The target is an FMN-binding domain-containing protein from Lactobacillus, and the sequence shown may be a single domain of it.

Target sequence: MKFKSGSYSSELEKPVKLKADVEIKNNQITDVKLSSAKGERKIEPELEAEFKGQIVSAQSVNIDGISSASILTKAVKSVVGNALAQARLDEESK

The binder is a 121-residue nanobody, numbered sequentially along its chain rather than by an antibody scheme.

Starting binder: QVQLVESGGGLVQAGGSLRLSCAASGFISEYADFYWYRQAPGKEREWVAAIAWAGGETRYADSVKGRFTISRDNAKNTVYLQMNSLKPEDTAVYYCNVINLTRSGIWVRYWGQGTQVTVSA

The two are predicted to dock like this:
């Protein structure tokens, strides 16, 4: 998977509201922030750090999160995945 | 504030069964997920099972699949862990945990105090 360097954002409205901000540098996911649309805290810091750590380590949203059945985990994967899709160079051109 | 109280632990012989309960007080969102974790002496806490509060979807650690069943009773704000075919390696303090969406819209994790399960050979 190749990513264009830059900052990418996506928002999820359903089933729960969540915004992801993803930073990419030199084809690497370097940061993931999870917040409200206004940038306010939506996730306790320890939980947010867990998601960020897994995504950065995996360099994808193919992660277990807290539990793959979790509503929160599914929301995080969806909103970060949408942000990553904006950064892709080839595979998801359609 | 959410408070979780586990009960039902005890001493049981290998091959036996126990049923743990986790009673929750406070506001529980329909989007909450409940978990059982356990911690054996000298080991790190490990995940055992999970259940979605509203939909009831479940997940299990490989070490307990087919032996343990997580369930819930939404009317009683209670989650259960039915533990069958118990083995000495299941000996641990069992913790209930919830990841809840608070009324203010923040996702927060809460832990119970734990209940001891001891499985004798």
């Amino acid at each position: 998977m190749k990513f264009k360097s830059g900052s990418y954002s996506s928002e999820l409205e359903k089933p729960v509201k969540l915004k992801a901000d993803v930073e990419i540098k030199n084809n690497q996911i370097t940061d993931v922030k999870l917040s409200s649309a206004k940038g306010e805290r939506k996730i306790e810091p320890e939980l947010e750090a867990e998601f960020k750590g897994q995504i950065v380590s995996a360099q994808s949203v193919n992660i277990d999160g807290i539990s793959s059945a979790s509503i929160l985990t599914k929301a995080v994967k969806s909103v970060v995945g949408n942000a990553l899709a904006q950064a892709r160079l080839d595979e998801e051109s359609k | 504030q959410v408070q979780l109280v586990e009960s039902g632990g005890g001493l049981v012989q290998a091959g036996g069964s126990l049923r743990l309960s986790c009673a929750a007080s406070g506001f529980i969102s329909e989007y909450a997920d409940f978990y059982w974790y356990r911690q054996a002496p000298g080991k790190e806490r490990e995940w055992v099972a999970a259940i979605a509060w509203a939909g009831g979807e479940t997940r299990y650690a490989d070490s307990v699949k087919g032996r343990f069943t997580i369930s819930r009773d939404n009317a009683k704000n209670t989650v259960y862990l039915q533990m069958n075919s118990l083995k000495p390696e299941d000996t641990a303090v069992y913790y209930c945990n919830v990841i809840n969406l608070t009324r203010s819209g923040i996702w927060v994790r809460y832990w119970g105090q734990g209940t001891q399960v001891t499985v004798s050979a």

The site comprises the target's loop residues Pro15, Val16, Arg41 to Glu44 and Ile66 to Ser70, along with helical Leu47, Glu50, Ile71 and Leu72. All structures and binding effects described here are computed predictions, not experimental findings. Each variant is made from, and compared with, the best design so far, called the working design.

## Variant 1

Binding under aspartate 33 to phenylalanine and tryptophan 107 to valine is predicted to be severely impaired, and the binder cannot be placed reliably. In the starting design, CDR1 Asp33 hydrogen-bonds to the target's Ser70. CDR3 Trp107 rests against the target's Val16, Ile43 and Leu72 and pairs its backbone with Lys42 and Glu44. Phenylalanine cannot make the side-chain hydrogen bond and valine covers far less surface, so either could be responsible.

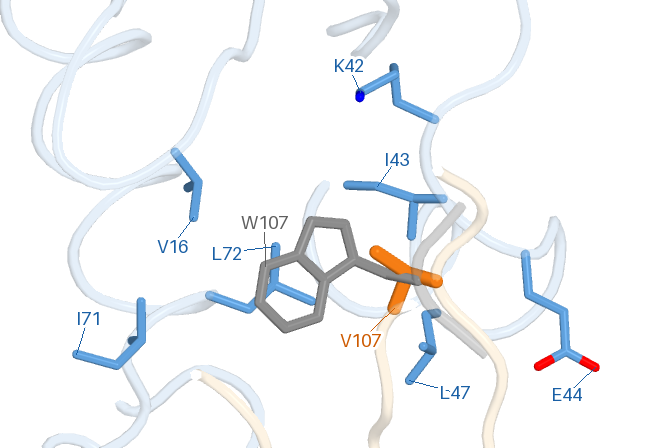
Tryptophan 107 to valine, overlaid on the earlier pose near target Val16, Ile43 and Leu72, with the old side chain gray, the new one orange and target residues blue. Dashes in these pictures mark polar contacts in a single prediction; the text follows the consensus of the predictions, so the two can differ.

## Variant 2

By the model's reckoning, aspartate 33 to glutamate with isoleucine 106 to aspartate gives a weaker binder. Glu33 still touches the target's Ser70 but loses the hydrogen bond, perhaps because it is too long. In CDR3, Ile106 only grazes the target's Arg41 to Glu44, whereas Asp106 contacts Arg41 and hydrogen-bonds to the Lys42 backbone. The binder's Tyr35 also loses contact with Ser67.

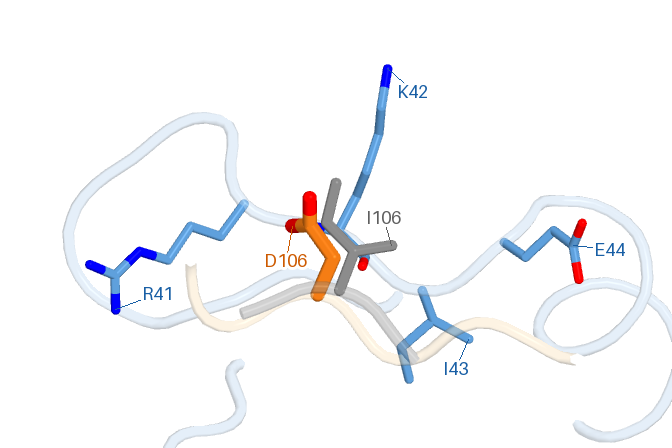
Isoleucine 106 to aspartate, beside target Arg41 to Glu44.

## Variant 3

Aspartate 33 to phenylalanine with arginine 109 to tryptophan sharply reduces predicted affinity, leaving no dependable pose. CDR3 Arg109 originally lies against the target's Leu47 and makes a backbone hydrogen bond to Glu44. Phe33 is common to this variant and the first, which casts suspicion on it without clearing Trp109.

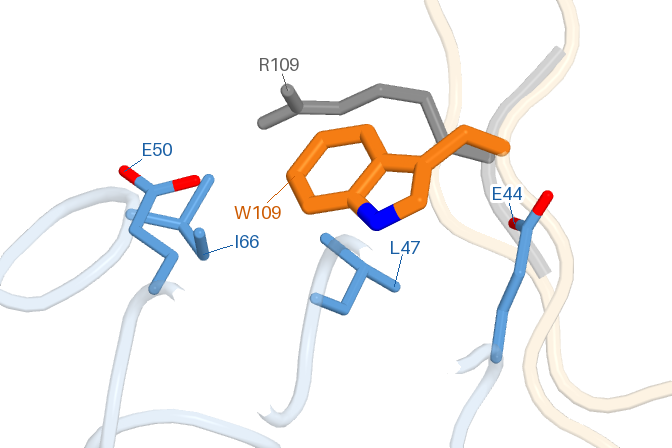
Arginine 109 to tryptophan, overlaid on the earlier pose near target Glu44, Leu47 and Glu50.

## Variant 4

With valine 108 to proline, the modelled interaction is badly undermined, and no reliable complex emerges. Val108 hardly reaches the target's Glu44 and Leu47, but it sits between binder residues 107 and 109, whose backbones both bond to the target. Proline restricts backbone angles and lacks an amide hydrogen, so it probably distorts this stretch of CDR3.

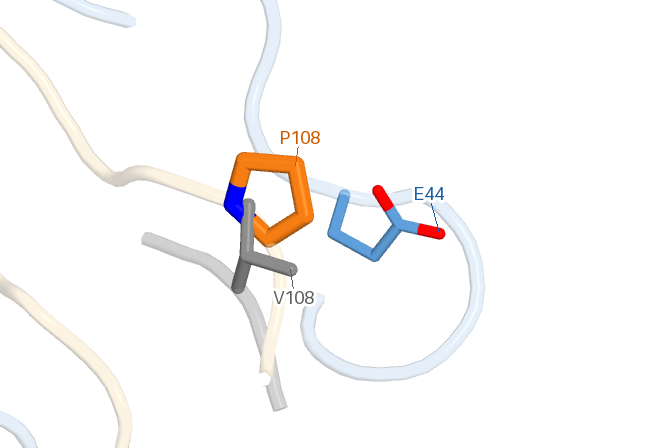
Valine 108 to proline, beside target Glu44.

## Variant 5

For arginine 59 to threonine with isoleucine 106 to leucine, predicted binding goes up. Leu106 settles against the target's Arg41, Lys42 and Ile43, which isoleucine only skims. Branching farther from the backbone may help it reach Ile43 and the aliphatic stems of the basic residues. In CDR2, Thr59 gives up arginine's hydrogen bond to the target's Ser68, and the binder's Tyr35 loses Ser67. The separate contributions are unknown, and both changes enter the working design.

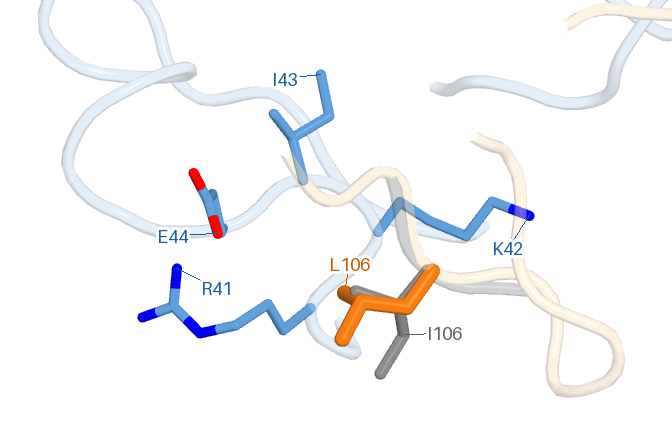
Isoleucine 106 to leucine, beside target Arg41 to Glu44.

## Variant 6

Looking at threonine 59 to arginine with leucine 106 to threonine, the computed verdict is unfavorable. The restored Arg59 meets the target's Ala69 without recovering its bond to Ser68. The smaller, more polar Thr106 keeps Lys42 but lets go of Arg41 and Ile43. That loss may outweigh the gains of the binder's Tyr35, which touches Ser67 again and hydrogen-bonds to the Ile66 backbone.

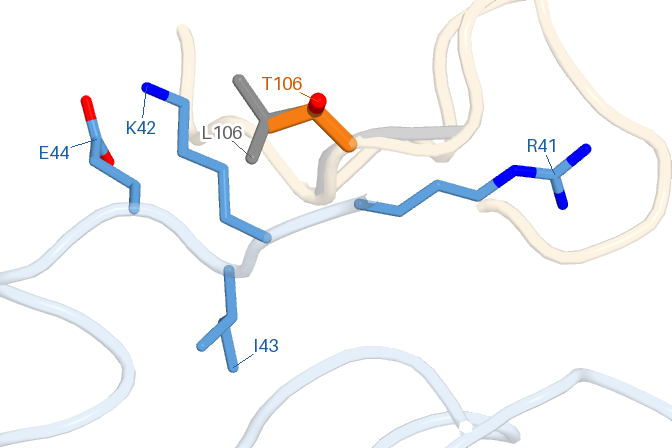
Leucine 106 to threonine, beside target Arg41 to Glu44.

## Variant 7

Binding under leucine 106 to glutamine is predicted to be greatly impaired. Of leucine's partners on the target, Gln106 retains only Lys42, and neighboring Gly105 loses its backbone hydrogen bond to that residue. A new contact between the binder's Tyr31 and the target's Pro15 does not compensate. This isolated change suggests that leucine's nonpolar packing helps seat the CDR3 backbone.

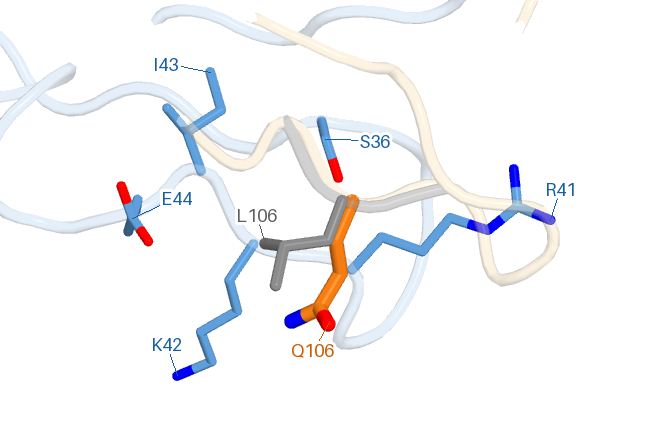
Leucine 106 to glutamine, beside target Ser36 and Arg41 to Glu44.

## Variant 8

By the model's reckoning, aspartate 33 to leucine with glutamate 57 to alanine gives a far weaker binder, with no trustworthy pose. In the working design, Asp33 hydrogen-bonds to the target's Ser70 and the Ile71 backbone, while CDR2 Glu57 touches Ala69 and forms a salt bridge with Lys74. Neither nonpolar replacement can supply those polar bonds, though the blame cannot be divided.

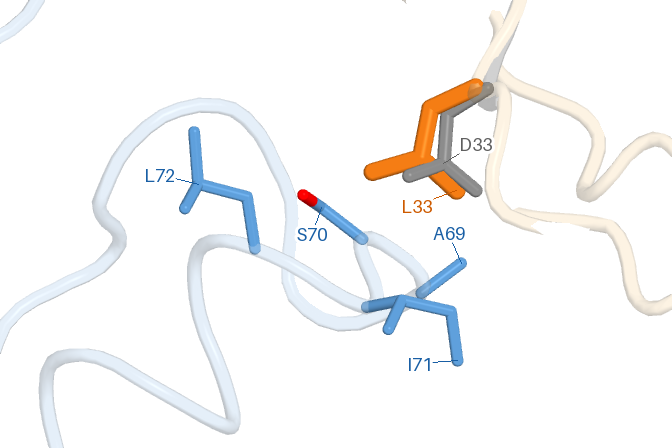
Aspartate 33 to leucine, overlaid on the earlier pose near target Ala69 to Leu72.

## Variant 9

Tyrosine 31 to asparagine with threonine 59 to lysine lowers predicted affinity. CDR1 Tyr31 spans the target's Val16 and Ile71 and hydrogen-bonds to the Pro15 backbone, but the shorter Asn31 keeps only Ile71. Lys59, like threonine, stays at the fringe of the interface. The binder's Trp107 gains contact with Ile71, yet losing the tyrosine ring is the likelier influence.

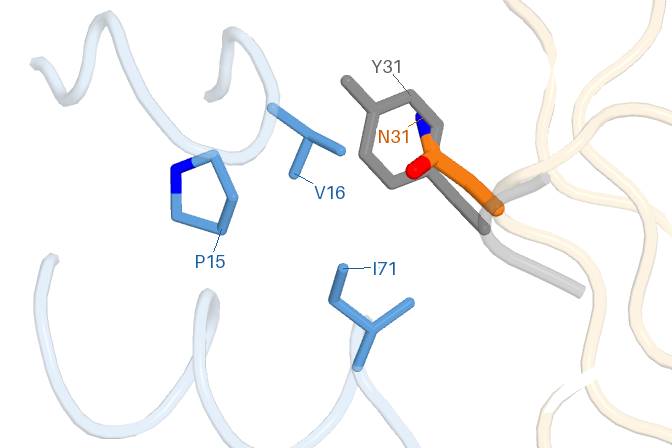
Tyrosine 31 to asparagine, beside target Pro15, Val16 and Ile71.

## Variant 10

With alanine 52 to phenylalanine and glutamate 57 to leucine, the modelled interaction is severely undermined and its geometry becomes uncertain. CDR2 Ala52 just brushes the target's Ala69, where a phenyl ring may not fit. Leu57 also removes the charge that pairs with the target's Lys74.

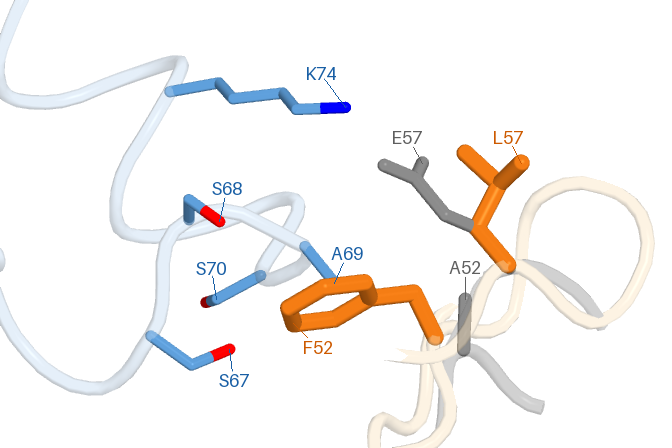
Alanine 52 to phenylalanine and glutamate 57 to leucine, overlaid on the earlier pose near target Ser67 to Ser70 and Lys74.

## Variant 11

For tyrosine 35 to leucine, predicted binding goes up. Both side chains at this CDR1 position lie against the target's Ile66, so the contacts do not explain the gain. A smaller aliphatic group may simply fit more comfortably there. Leu35 joins the working design.

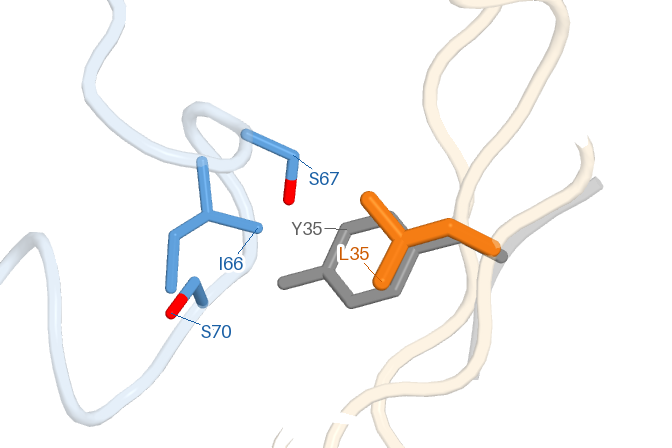
Tyrosine 35 to leucine, beside target Ile66, Ser67 and Ser70.

## Variant 12

Looking at glutamate 57 to methionine with arginine 109 to histidine, the computed verdict is strongly unfavorable. Met57 keeps contact with the target's Ala69 but not the salt bridge to Lys74. His109 retains the backbone bond to Glu44 and adds packing and hydrogen bonds with Glu44 and Glu46, but forfeits arginine's salt bridge to Glu50. The new contacts appear to be poor substitutes for the lost charge pairs.

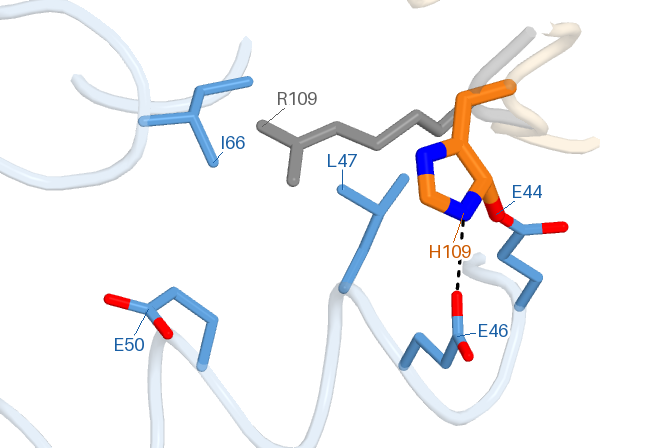
Arginine 109 to histidine, beside target Glu44, Glu46, Leu47 and Glu50.

## Variant 13

Binding under tyrosine 31 to aspartate and glycine 105 to arginine is predicted to be impaired. Asp31, like asparagine before it, touches the target's Ile71 but loses Val16. Arg105 gives up glycine's backbone hydrogen bond to the target's Lys42 and brings a positive charge near that lysine, where repulsion is likely.

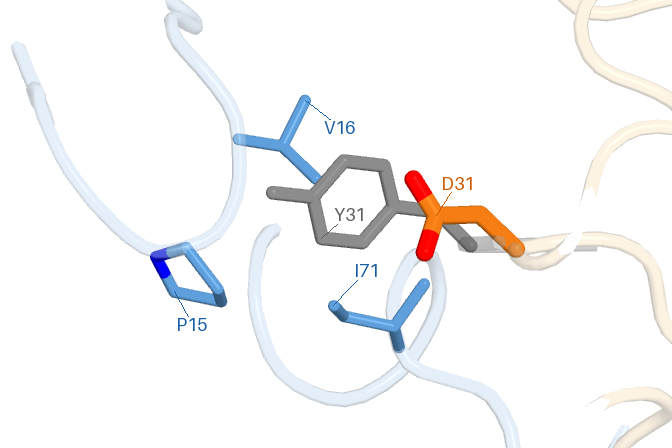
Tyrosine 31 to aspartate, beside target Pro15, Val16 and Ile71.

## Variant 14

By the model's reckoning, leucine 106 to tyrosine with tryptophan 107 to isoleucine gives a much weaker binder. Tyr106 loses the target's Arg41 and Ile43 and scarcely meets Lys42. Ile107 keeps Ile43, Leu72 and the backbone pairing with Glu44, but loses Val16 and the pairing with Lys42. The binder's Gly105 also releases Lys42, although its Leu101 now reaches Val16. Hydrophobicity alone seems insufficient here without the matching shape.

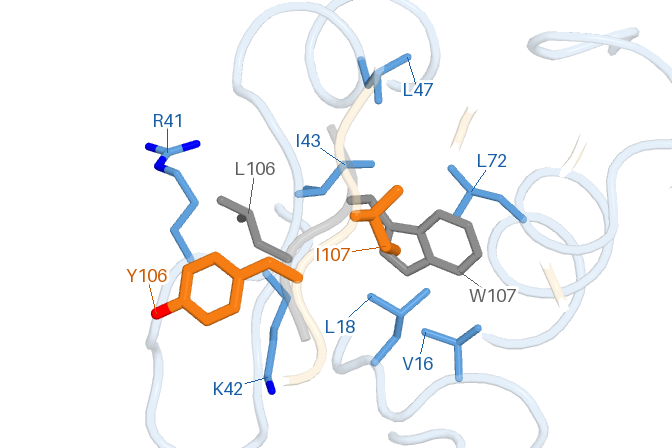
Leucine 106 to tyrosine and tryptophan 107 to isoleucine, near target Val16, Arg41 to Ile43 and Leu72.

## Variant 15

Alanine 52 to proline with isoleucine 99 to valine enhances predicted affinity. Pro52, like alanine, only brushes the target's Ala69. In CDR3, Val99 keeps Ile66 but no longer reaches Leu47, and the binder's Glu57 parts from Ala69 and Lys74. These losses do not account for the improvement, though proline might stiffen CDR2 helpfully. They do suggest that the Lys74 salt bridge is dispensable in this setting. Both changes are carried into the working design.

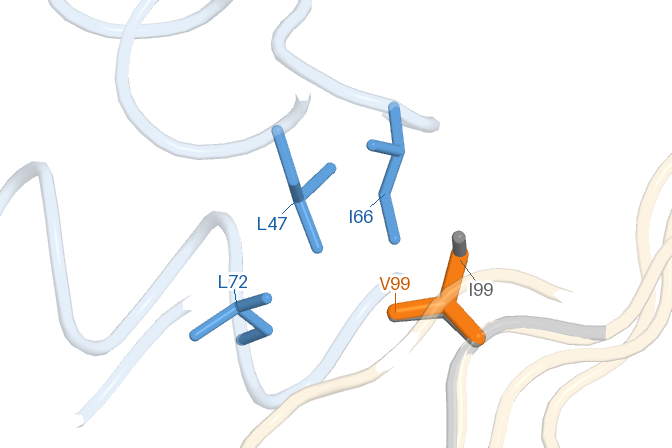
Isoleucine 99 to valine, beside target Leu47, Ile66 and Leu72.

## Variant 16

With threonine 59 to serine and valine 99 to threonine, the modelled interaction is undermined. Ser59 remains peripheral, just grazing the target's Ser67. Thr99 still touches Ile66, and the binder's Leu35 regains contact with that residue. The contacts offer little explanation, but placing a hydroxyl against nonpolar Ile66 may carry a desolvation cost.

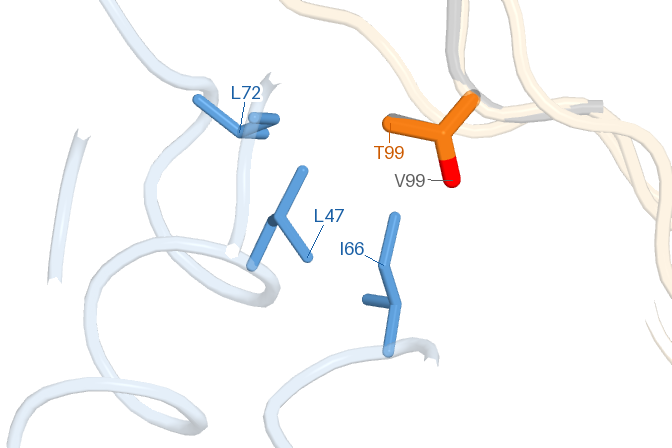
Valine 99 to threonine, beside target Leu47, Ile66 and Leu72.

## Variant 17

For tyrosine 31 to tryptophan with tryptophan 107 to asparagine, predicted binding falls steeply, and no pose is convincing. Small, polar asparagine is unlikely to replace an indole ring that spans the target's Val16, Lys42, Ile43 and Leu72. Trp31 may also crowd the space that tyrosine occupies against Val16 and Ile71.

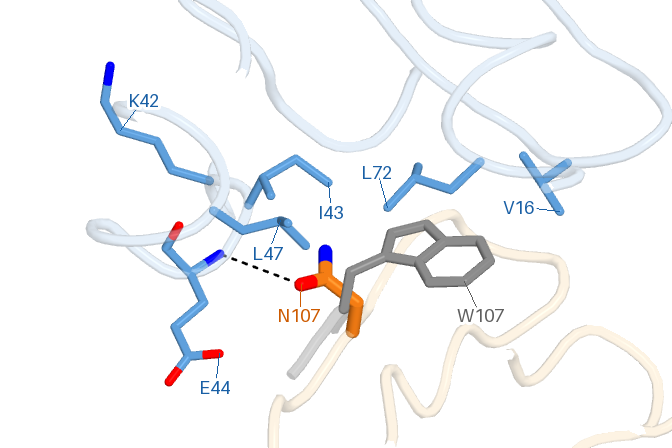
Tryptophan 107 to asparagine, near target Val16, Lys42, Ile43 and Leu72.

## The final design and the target's preferences

The best design overall is variant 15, which is predicted to bind far better than the start and has a confidently modelled interface. It carries tyrosine 35 to leucine, alanine 52 to proline, arginine 59 to threonine, isoleucine 99 to valine and isoleucine 106 to leucine.

Final binder: QVQLVESGGGLVQAGGSLRLSCAASGFISEYADFLWYRQAPGKEREWVAAIPWAGGETTYADSVKGRFTISRDNAKNTVYLQMNSLKPEDTAVYYCNVVNLTRSGLWVRYWGQGTQVTVSA

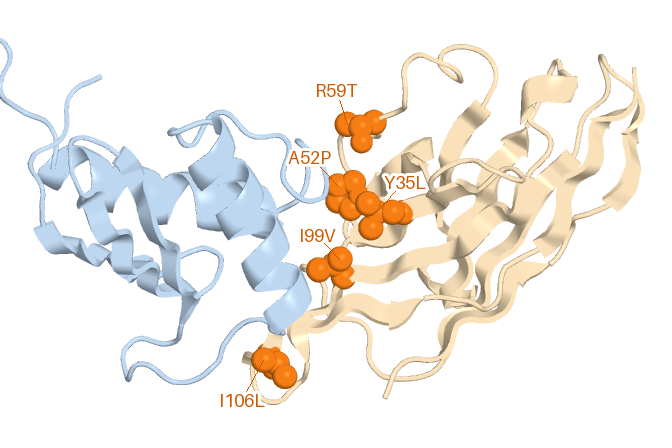
The final complex, with the target pale blue, the binder pale orange and side chains that differ from the start as orange spheres.

The predictions favor a CDR3 that lies along the target's Arg41 to Glu44 loop, held by backbone hydrogen bonds from Gly105 and Trp107. Leucine at 106 covers Arg41, Lys42 and Ile43, the large ring of Trp107 extends to Val16 and Leu72, and positively charged Arg109 pairs with Glu50. In CDR1, they favor tyrosine at 31 against the target's Val16 and Ile71, and a short hydrogen-bond acceptor, Asp33, at Ser70. Modest aliphatic side chains, Leu35 and Val99, suit the area around the target's Ile66, while Pro52 and Thr59 sit at the edge of the interface.

The clearest things to avoid, each tested alone, are glutamine at binder position 106 and proline at 108. Paired changes also argue, less directly, against nonpolar or longer residues at 33, small polar ones at 31, bulk at 52, a hydroxyl at 99, positive charge at 105, a smaller side chain at 107 and loss of the charge at 57 or 109.